# Nanobody substitutions at the surface of a TtuA-like protein

The target was a 2-thiouridine synthetase TtuA-like N-terminal LIM domain-containing protein from Methanocorpusculaceae, possibly one domain of it. Its binding site spanned a strand, a glycine-rich loop, and neighbouring helices and loops.

Target sequence: MKCSRCGNDAVIVQDYAGVALCSRHAAADIEAKAKREVRKCGGITSGEKLFIMGGGSAESHALSTLLSVILAGRRDITFTTDVASATAVVTADTLDDIAEHLLCQVCRGDAAELLAVPEKKTLRPLSVVPRTEVCFYARHHGWTGDCSTQDSSAFCSDIAAFLKTFSADHPSAAYALKRISDQLPDLYLERQNHAV

Starting nanobody, 120 residues: EVQLVESGGGLVQPGGSLTLSCAASGSSISNVNMAWYRQAPGKKRELVAGISSIDSTEYMDSVKGRFTISRDNAKNSVYLQMNSLRAEDTAVYYCAAISYFRLGRAYTYWGQGTLVTVSS

Predicted structure:
């Protein structure tokens, strides 16, 4: 299969977008999506002190690489290992993490968790990027470990397995769940304002 | 999960040097926030030095210019080079790893500590 951008051999097929991409264009696509997602959430403003979520995973490695691109030339940004002193938190959550979490909480009936908004500014550059593409990006930039998933309960593991199977026939499903996850807190706040 | 083992503590004279080591096992510390804390008798545990997931460093004011934190990913280890030691540096030193799991779940993993005594 050939890259939709240049005709070189493709290494990623994006069924949700109907394209295939070579290594260079896949990496560029991921970087562009991450930059856009950061801007959507308010960007990295002057003088911010960032706590960068790390965990020794492919996702952490990908996030670190992406931040070097996003923050290129910024001298006004500092970093901390103390979450309490940070002005913003940057996480490695992927599209799959967001979608799986939402569906799991729906199936548990946990409305409070569905509506939870972080008290501290939180940036999720990878939240529109599928886990498989995050693994590709990490490996493209030197990750040699596994792309294994994190711990979850047996219940939420069953939900993740269901979503994986469902998405094989419905490539947009995770994106739809992410869209709902983004919208729910705003919808709740709008209703609280009307209830006054 | 990560396990942390500190070493390199001991008795040293004022003005001397020590290198503390923190060997991690169970998980890679590549792109993990790592820090050294210390606790003197009767005092709160305090941050001495940190190295972020992107290798940015921070130091408490009293140790700037004397202490250096570093990471060796190949050895899965973090180091604290301590120079020009003073009596007030006497404490148990702890290595810490601040790991995040998906959706913002965070754990701080602590080592057992290593004693540093600075005295004549």
């Amino acid at each position: 299969m050939k890259c939709s951008r240049c005709g070189n051999d493709a290494v990623i097929v994006q069924d949700y977008a109907g394209v295939a991409l070579c290594s260079r264009h896949a990496a560029a696509d991921i970087e562009a999506k991450a930059k856009r997602e950061v801007r959507k959430c308010g960007g990295i403003t002057s003088g911010e002190k960032l706590f960068i979520m790390g965990g020794g995973s492919a996702e952490s490695h990908a996030l670190s690489t992406l931040l070097s691109v996003i923050l290129a030339g910024r001298r006004d940004i500092t970093f901390t290992t103390d979450v309490a002193s940070a002005t913003a938190v940057v996480t490695a959550d992927t599209l799959d993490d967001i979608a799986e979490h939402l569906l799991c909480q729906v199936c548990r009936g946990d409305a409070a968790e569905l509506l939870a908004v972080p008290e501290k500014k939180t940036l999720r550059p990878l939240s529109v990027v599928p886990r498989t593409e995050v693994c590709f990006y990490a490996r493209h930039h030197g990750w040699t470990g596994d792309c294994s998933t994190q711990d979850s309960s047996a219940f939420c593991s069953d939900i993740a397995a269901f979503l994986k199977t469902f998405s094989a026939d419905h490539p947009s499903a995770a994106y739809a769940l992410k869209r709902i996850s983004d919208q729910l807190p705003d919808l709740y706040l709008e209703r609280q304002n009307h209830a006054v | 999960e990560v396990q942390l083992v500190e070493s390199g503590g001991g008795l040293v004279q004022p003005g001397g040097s020590l290198t503390l080591s923190c060997a991690a096992s169970g998980s890679s510390i590549s792109n993990v926030n790592m820090a050294w804390y210390r606790q003197a008798p009767g005092k709160k545990r305090e941050l001495v030095a940190g190295i972020s997931s992107i290798d940015s460093t921070e130091y408490m004011d009293s140790v700037k210019g004397r202490f250096t934190i570093s990471r060796d990913n190949a050895k899965n280890s973090v180091y604290l080079q301590m120079n020009s030691l003073r009596a007030e540096d006497t404490a148990v030193y702890y290595c810490a790893a601040i790991s995040y799991f998906r959706l913002g779940r965070a754990y701080t993993y602590w080592g057992q500590g290593t004693l540093v005594t600075v005295s004549s």

Structures, and whether a substitution helped, harmed or preserved binding, were computed rather than measured. Numbering runs sequentially along each chain, not by an antibody scheme. Every substitution was in the binder, whose three binding loops are called CDR1, CDR2 and CDR3.

## CDR2 and CDR1

The first step, G50->S, changed a CDR2 glycine that only grazed target T81. The predicted consequence was far weaker binding than for the starting design. The variant could not be placed reliably on the target, so contacts offered no explanation, though there may have been little room for a side chain.

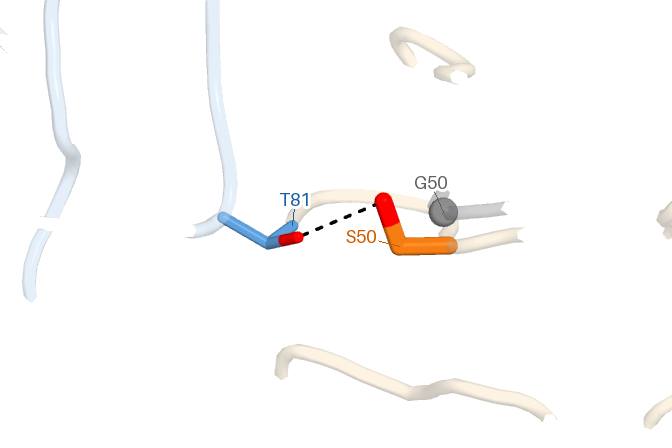
G50->S beside target T81, with the old side chain gray, the new one orange and target residues blue. Throughout, dashed lines are the polar contacts of just the one model drawn; the text goes by what most predictions agree on, which may be fewer bonds.

I54->W replaced a CDR2 isoleucine resting against target S64 and F79. The substitution greatly reduced predicted affinity. No dependable pose emerged, perhaps because tryptophan was too bulky for this spot.

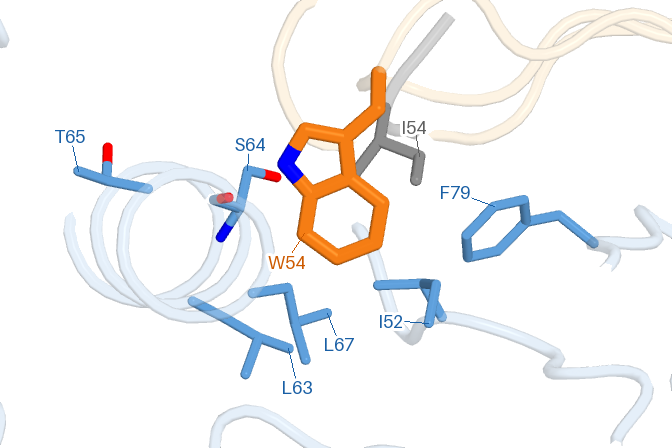
I54->W laid onto the earlier pose, near target I52, S64, L67 and F79.

N31->H altered a CDR1 asparagine that lay against target S60 and H61 and hydrogen-bonded to H61, S64 and, backbone to backbone, G55. With histidine in place, modelled binding was about the same as for the starting design. Only the bond to target S64 disappeared, suggesting that it contributed little.

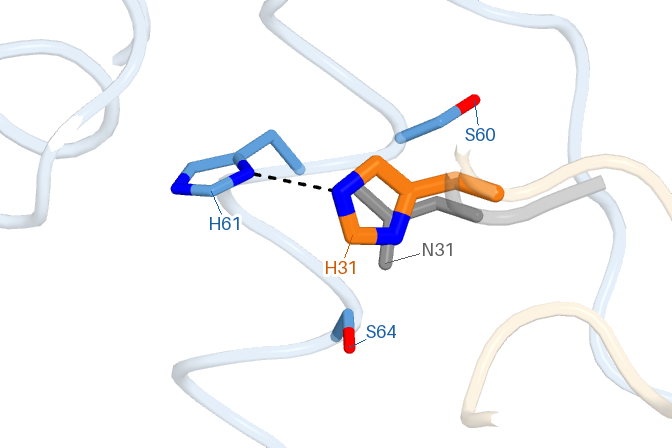
N31->H with target S60, H61 and S64.

I51->T changed a CDR2 residue in marginal contact with target T81. There was reason to expect neither stronger nor weaker binding. Threonine stayed just as peripheral, and the starting sequence remained the best design so far.

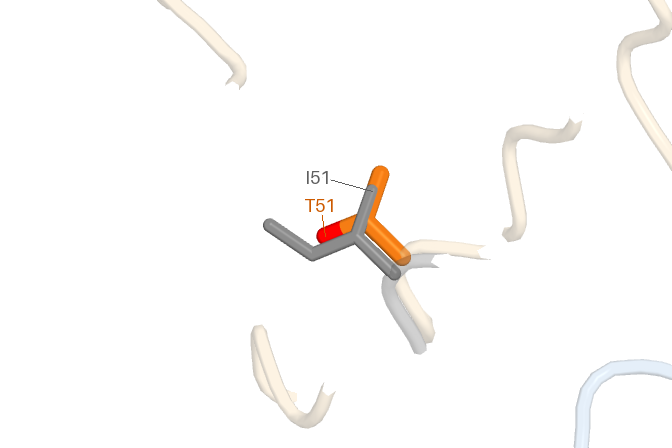
I51->T, with no target residue close enough to be drawn.

## CDR3 beside target M53 and V83

A106->Y replaced a CDR3 alanine that had no lasting contact with the target. The computed verdict was an improved binder, and Y106 was carried forward. Tyrosine reached target V83, probably covering hydrophobic surface that alanine left open.

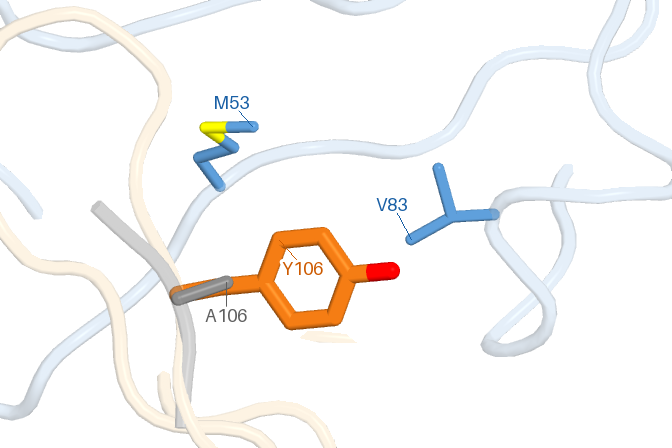
A106->Y with target M53 and V83.

Y106->F removed the hydroxyl from that tyrosine beside target V83. The variant showed poorer predicted binding than the best design so far. The ring still met V83, but binder R102 lost its salt bridge to target E100. The polar tip apparently mattered, although it had no identified bonding partner.

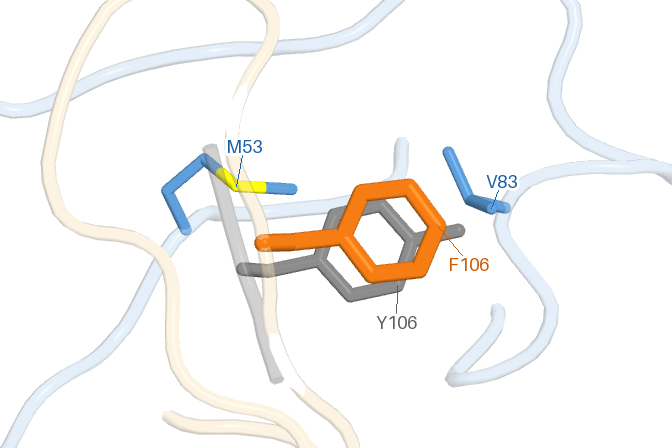
Y106->F with target M53 and V83.

Y100->F changed another CDR3 tyrosine, which touched target M53 and T91, hydrogen-bonded to D93, and shared a backbone-to-backbone hydrogen bond with G54. The predicted consequence was much weaker binding. Phenylalanine kept only the M53 contact, and binder R102 again lost its bridge to target E100. Without its hydroxyl, the ring may have settled in a way that disturbed the loop's backbone.

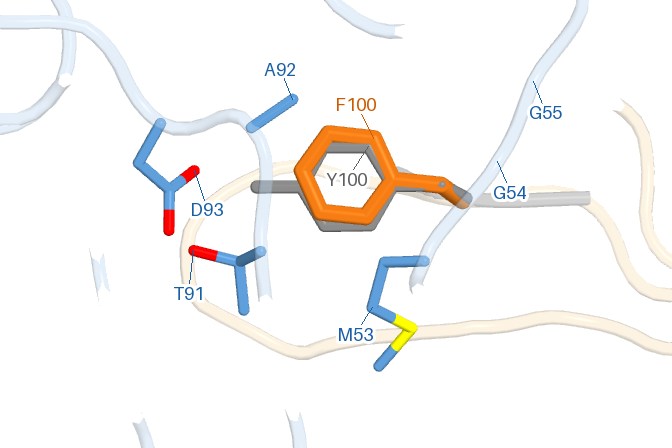
Y100->F near target M53, G54, T91 and D93.

Y106->I exchanged the ring on target V83 for a branched hydrophobic side chain. This substitution reduced predicted affinity. Isoleucine touched target F51 and M53 as well as V83, so additional hydrophobic neighbours were evidently not enough to replace tyrosine.

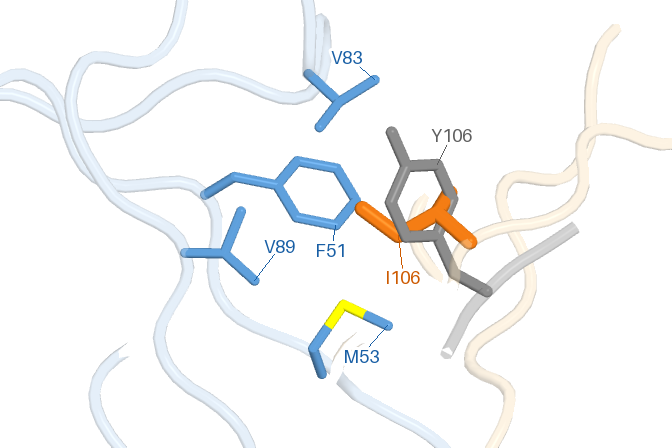
Y106->I near target F51, M53 and V83, with the old binder laid onto the new pose.

## Polar contacts of CDR1 and CDR2

N31->H was tried again, now alongside binder Y106, replacing the asparagine bonded to target G55, H61 and S64. With histidine in place, computed binding roughly matched the best design so far. As before, the G55 and H61 bonds survived while the S64 bond seemed dispensable. The binder kept N31.

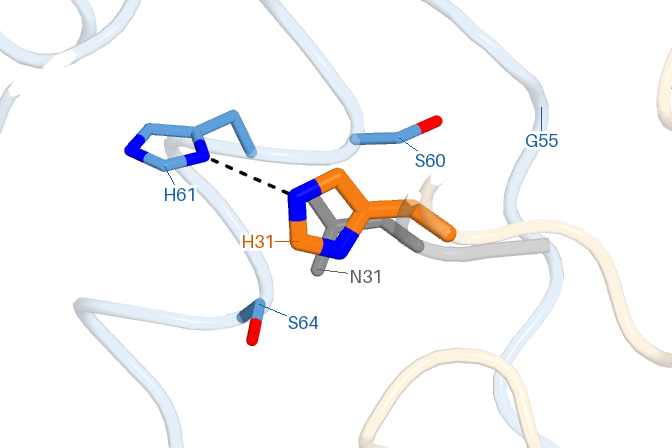
N31->H with target G55, S60, H61 and S64.

E58->D shortened a CDR2 glutamate that leaned on target T80 and hydrogen-bonded to T80, T81 and the T81 backbone. Binding was expected to be weaker. Aspartate retained only the bonds to T80 and the T81 backbone, suggesting insufficient reach. Binder N33 and I98 also lost contact with target T81 and F51 respectively, although binder Y106 reached target M53.

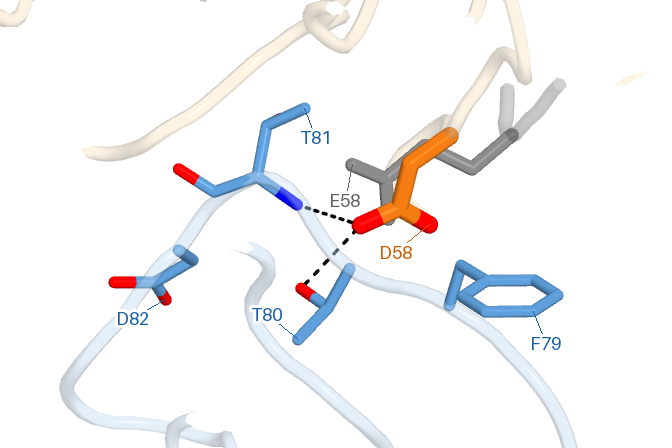
E58->D with target F79, T80, T81 and D82.

## Around the target's strand and glycine-rich loop

Y100->G removed the entire side chain that met target M53, T91 and D93. The computed verdict was a better binder, so G100 joined Y106 in the best design so far. Glycine preserved the backbone bond to target G54, and binder Y106 gained contact with target M53. That bond, which phenylalanine had lost, plausibly mattered more than the ring.

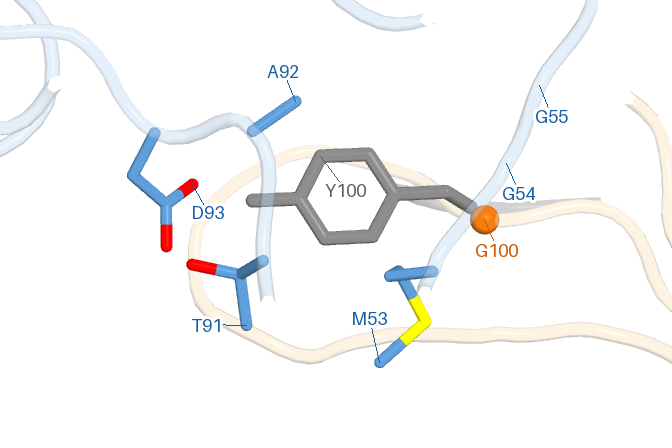
Y100->G near target M53, G54, T91 and D93.

I54->T put a smaller, polar residue where isoleucine nestled against target I52, S64 and F79. The variant showed far poorer predicted binding. Threonine held no stable contact and the pose shifted: binder Y37 and L47 met target D82, while binder N31 lost its bonds to target H61 and S64. Together with the tryptophan result, this suggested a hydrophobic anchor of a particular size.

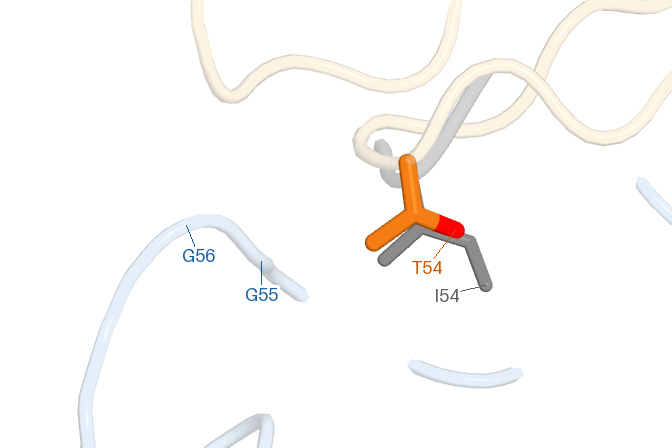
I54->T near target G55 and G56, with the old binder laid onto the new pose.

N33->Q lengthened a CDR1 asparagine that touched target F51 and T81 and hydrogen-bonded to the I52 backbone. The predicted consequence was greatly weakened binding. No reliable arrangement was found; the extra methylene may have pushed the amide past its partner.

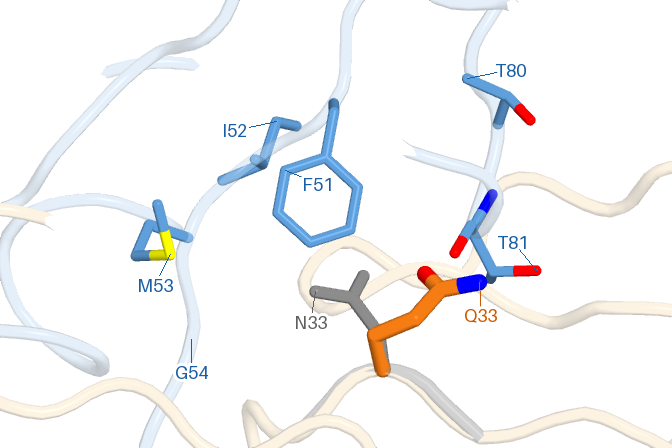
N33->Q laid onto the earlier pose, near target F51, I52 and T81.

G100->L added a side chain where glycine paired with the backbone of target G54. The substitution sharply reduced predicted affinity. Leucine touched target M53 but, like phenylalanine, lost the backbone bond, a likely cause. Binder R102 also lost its bridge to target E100, and a new one between binder R105 and target E113 apparently could not compensate.

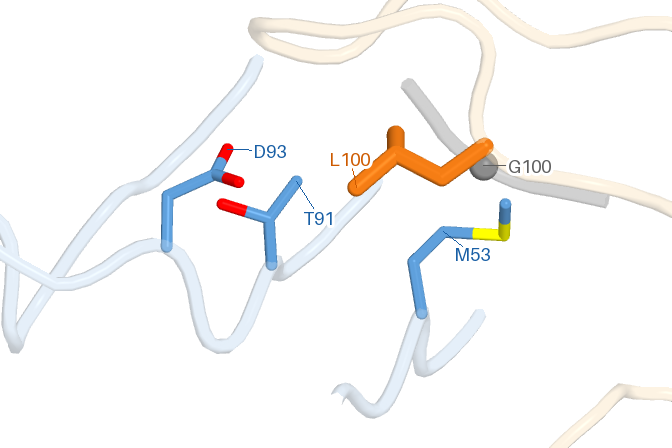
G100->L near target M53, T91 and D93, with the old binder laid onto the new pose.

Y106->R replaced the tyrosine now lying across target M53 and V83. With arginine in place, modelled binding was about level with the best design so far, which kept Y106. Arginine touched both residues plus target F51, and binder S53 and R102 gained bonds to the target's backbone. Like tyrosine, and unlike phenylalanine or isoleucine, arginine combines reach with a polar end, which may have suited this position.

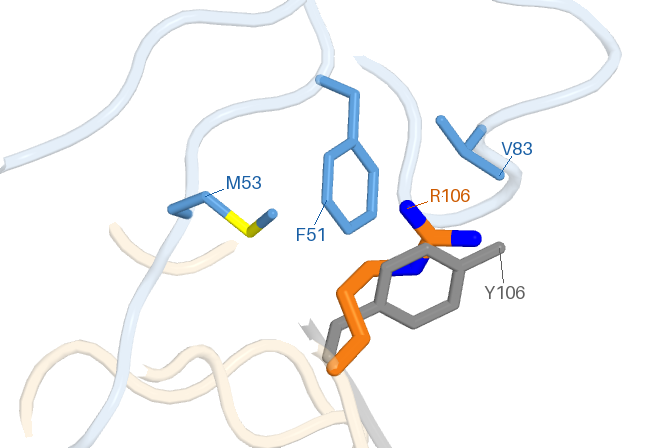
Y106->R with target F51, M53 and V83.

N31->Q extended the amide that contacted target S60, H61 and S64. There was reason to expect essentially unchanged binding, and N31 stayed. Glutamine bonded to target H61 and the G55 backbone. All three residues tried here bonded to H61, which may explain the tolerance.

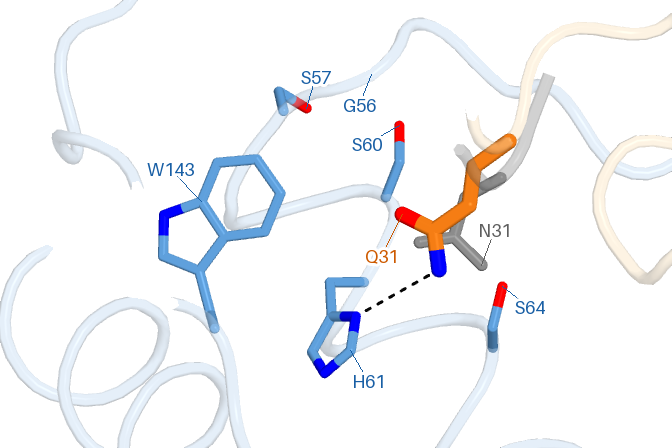
N31->Q near target S60, H61, S64 and W143.

G100->T placed a small, branched residue opposite glycine's backbone partner, target G54. The computed verdict was an impaired binder. Threonine touched target F51 and M53 and bonded to the G54 backbone, but the backbone-to-backbone pairing was gone. The replacement bond may explain why it cost less than leucine.

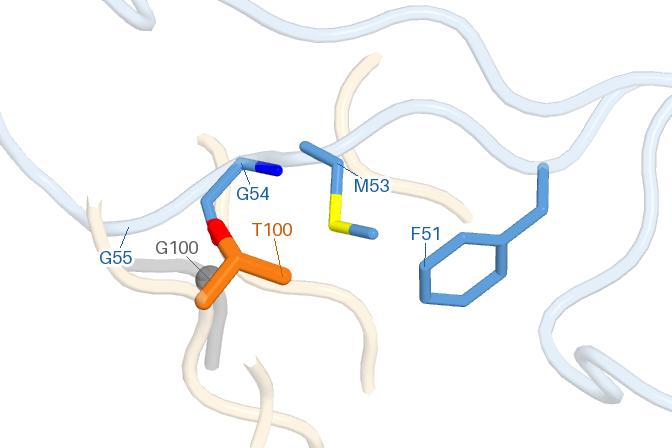
G100->T with target F51, M53, G54 and G55.

S53->P changed a CDR2 serine that only brushed target I52, G54 and S64. The variant showed better predicted binding and was kept. Proline settled against target I52, and its rigid ring may also have steadied the loop next to binder I54.

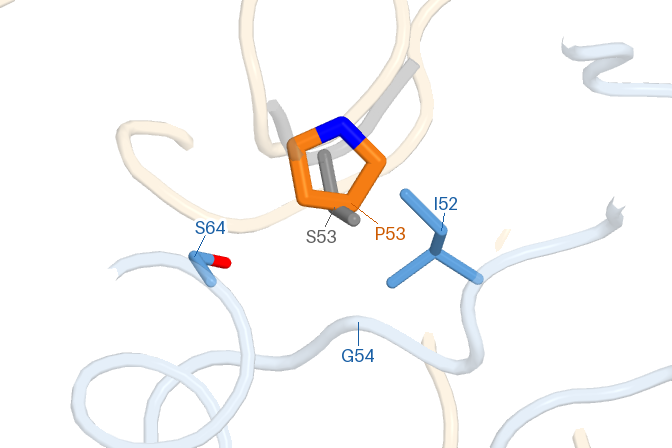
S53->P with target I52, G54 and S64.

## The whole interface

The best design overall carried S53->P, Y100->G and A106->Y, and was predicted to bind far better than the start, with a confidently modelled interface.

Final sequence: EVQLVESGGGLVQPGGSLTLSCAASGSSISNVNMAWYRQAPGKKRELVAGISPIDSTEYMDSVKGRFTISRDNAKNSVYLQMNSLRAEDTAVYYCAAISGFRLGRYYTYWGQGTLVTVSS

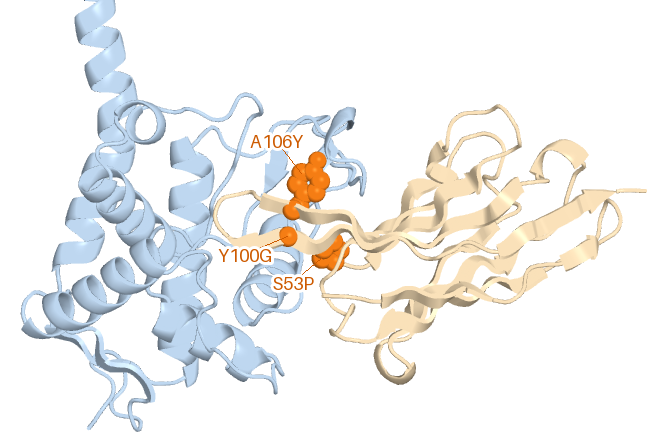
The final complex, with the target pale blue, the binder pale orange and side chains that differ from the start as orange spheres.

The predictions favored a close fit along target F51 to G55. On the binder, that meant asparagine at 33 for the target I52 backbone, proline at 53, a medium-sized hydrophobe such as isoleucine at 54, and glycine at 100 to pair with target G54. They also favored glutamate's reach at 58 and a long, polar-tipped side chain, tyrosine or arginine, at 106. Position 31 accepted asparagine, histidine or glutamine, each bonding to target H61.

The predictions argued against serine at binder position 50, lengthening 33, shortening 58, a bulky or small polar residue at 54, purely hydrophobic side chains at 106, and any residue at 100 that broke the backbone pairing.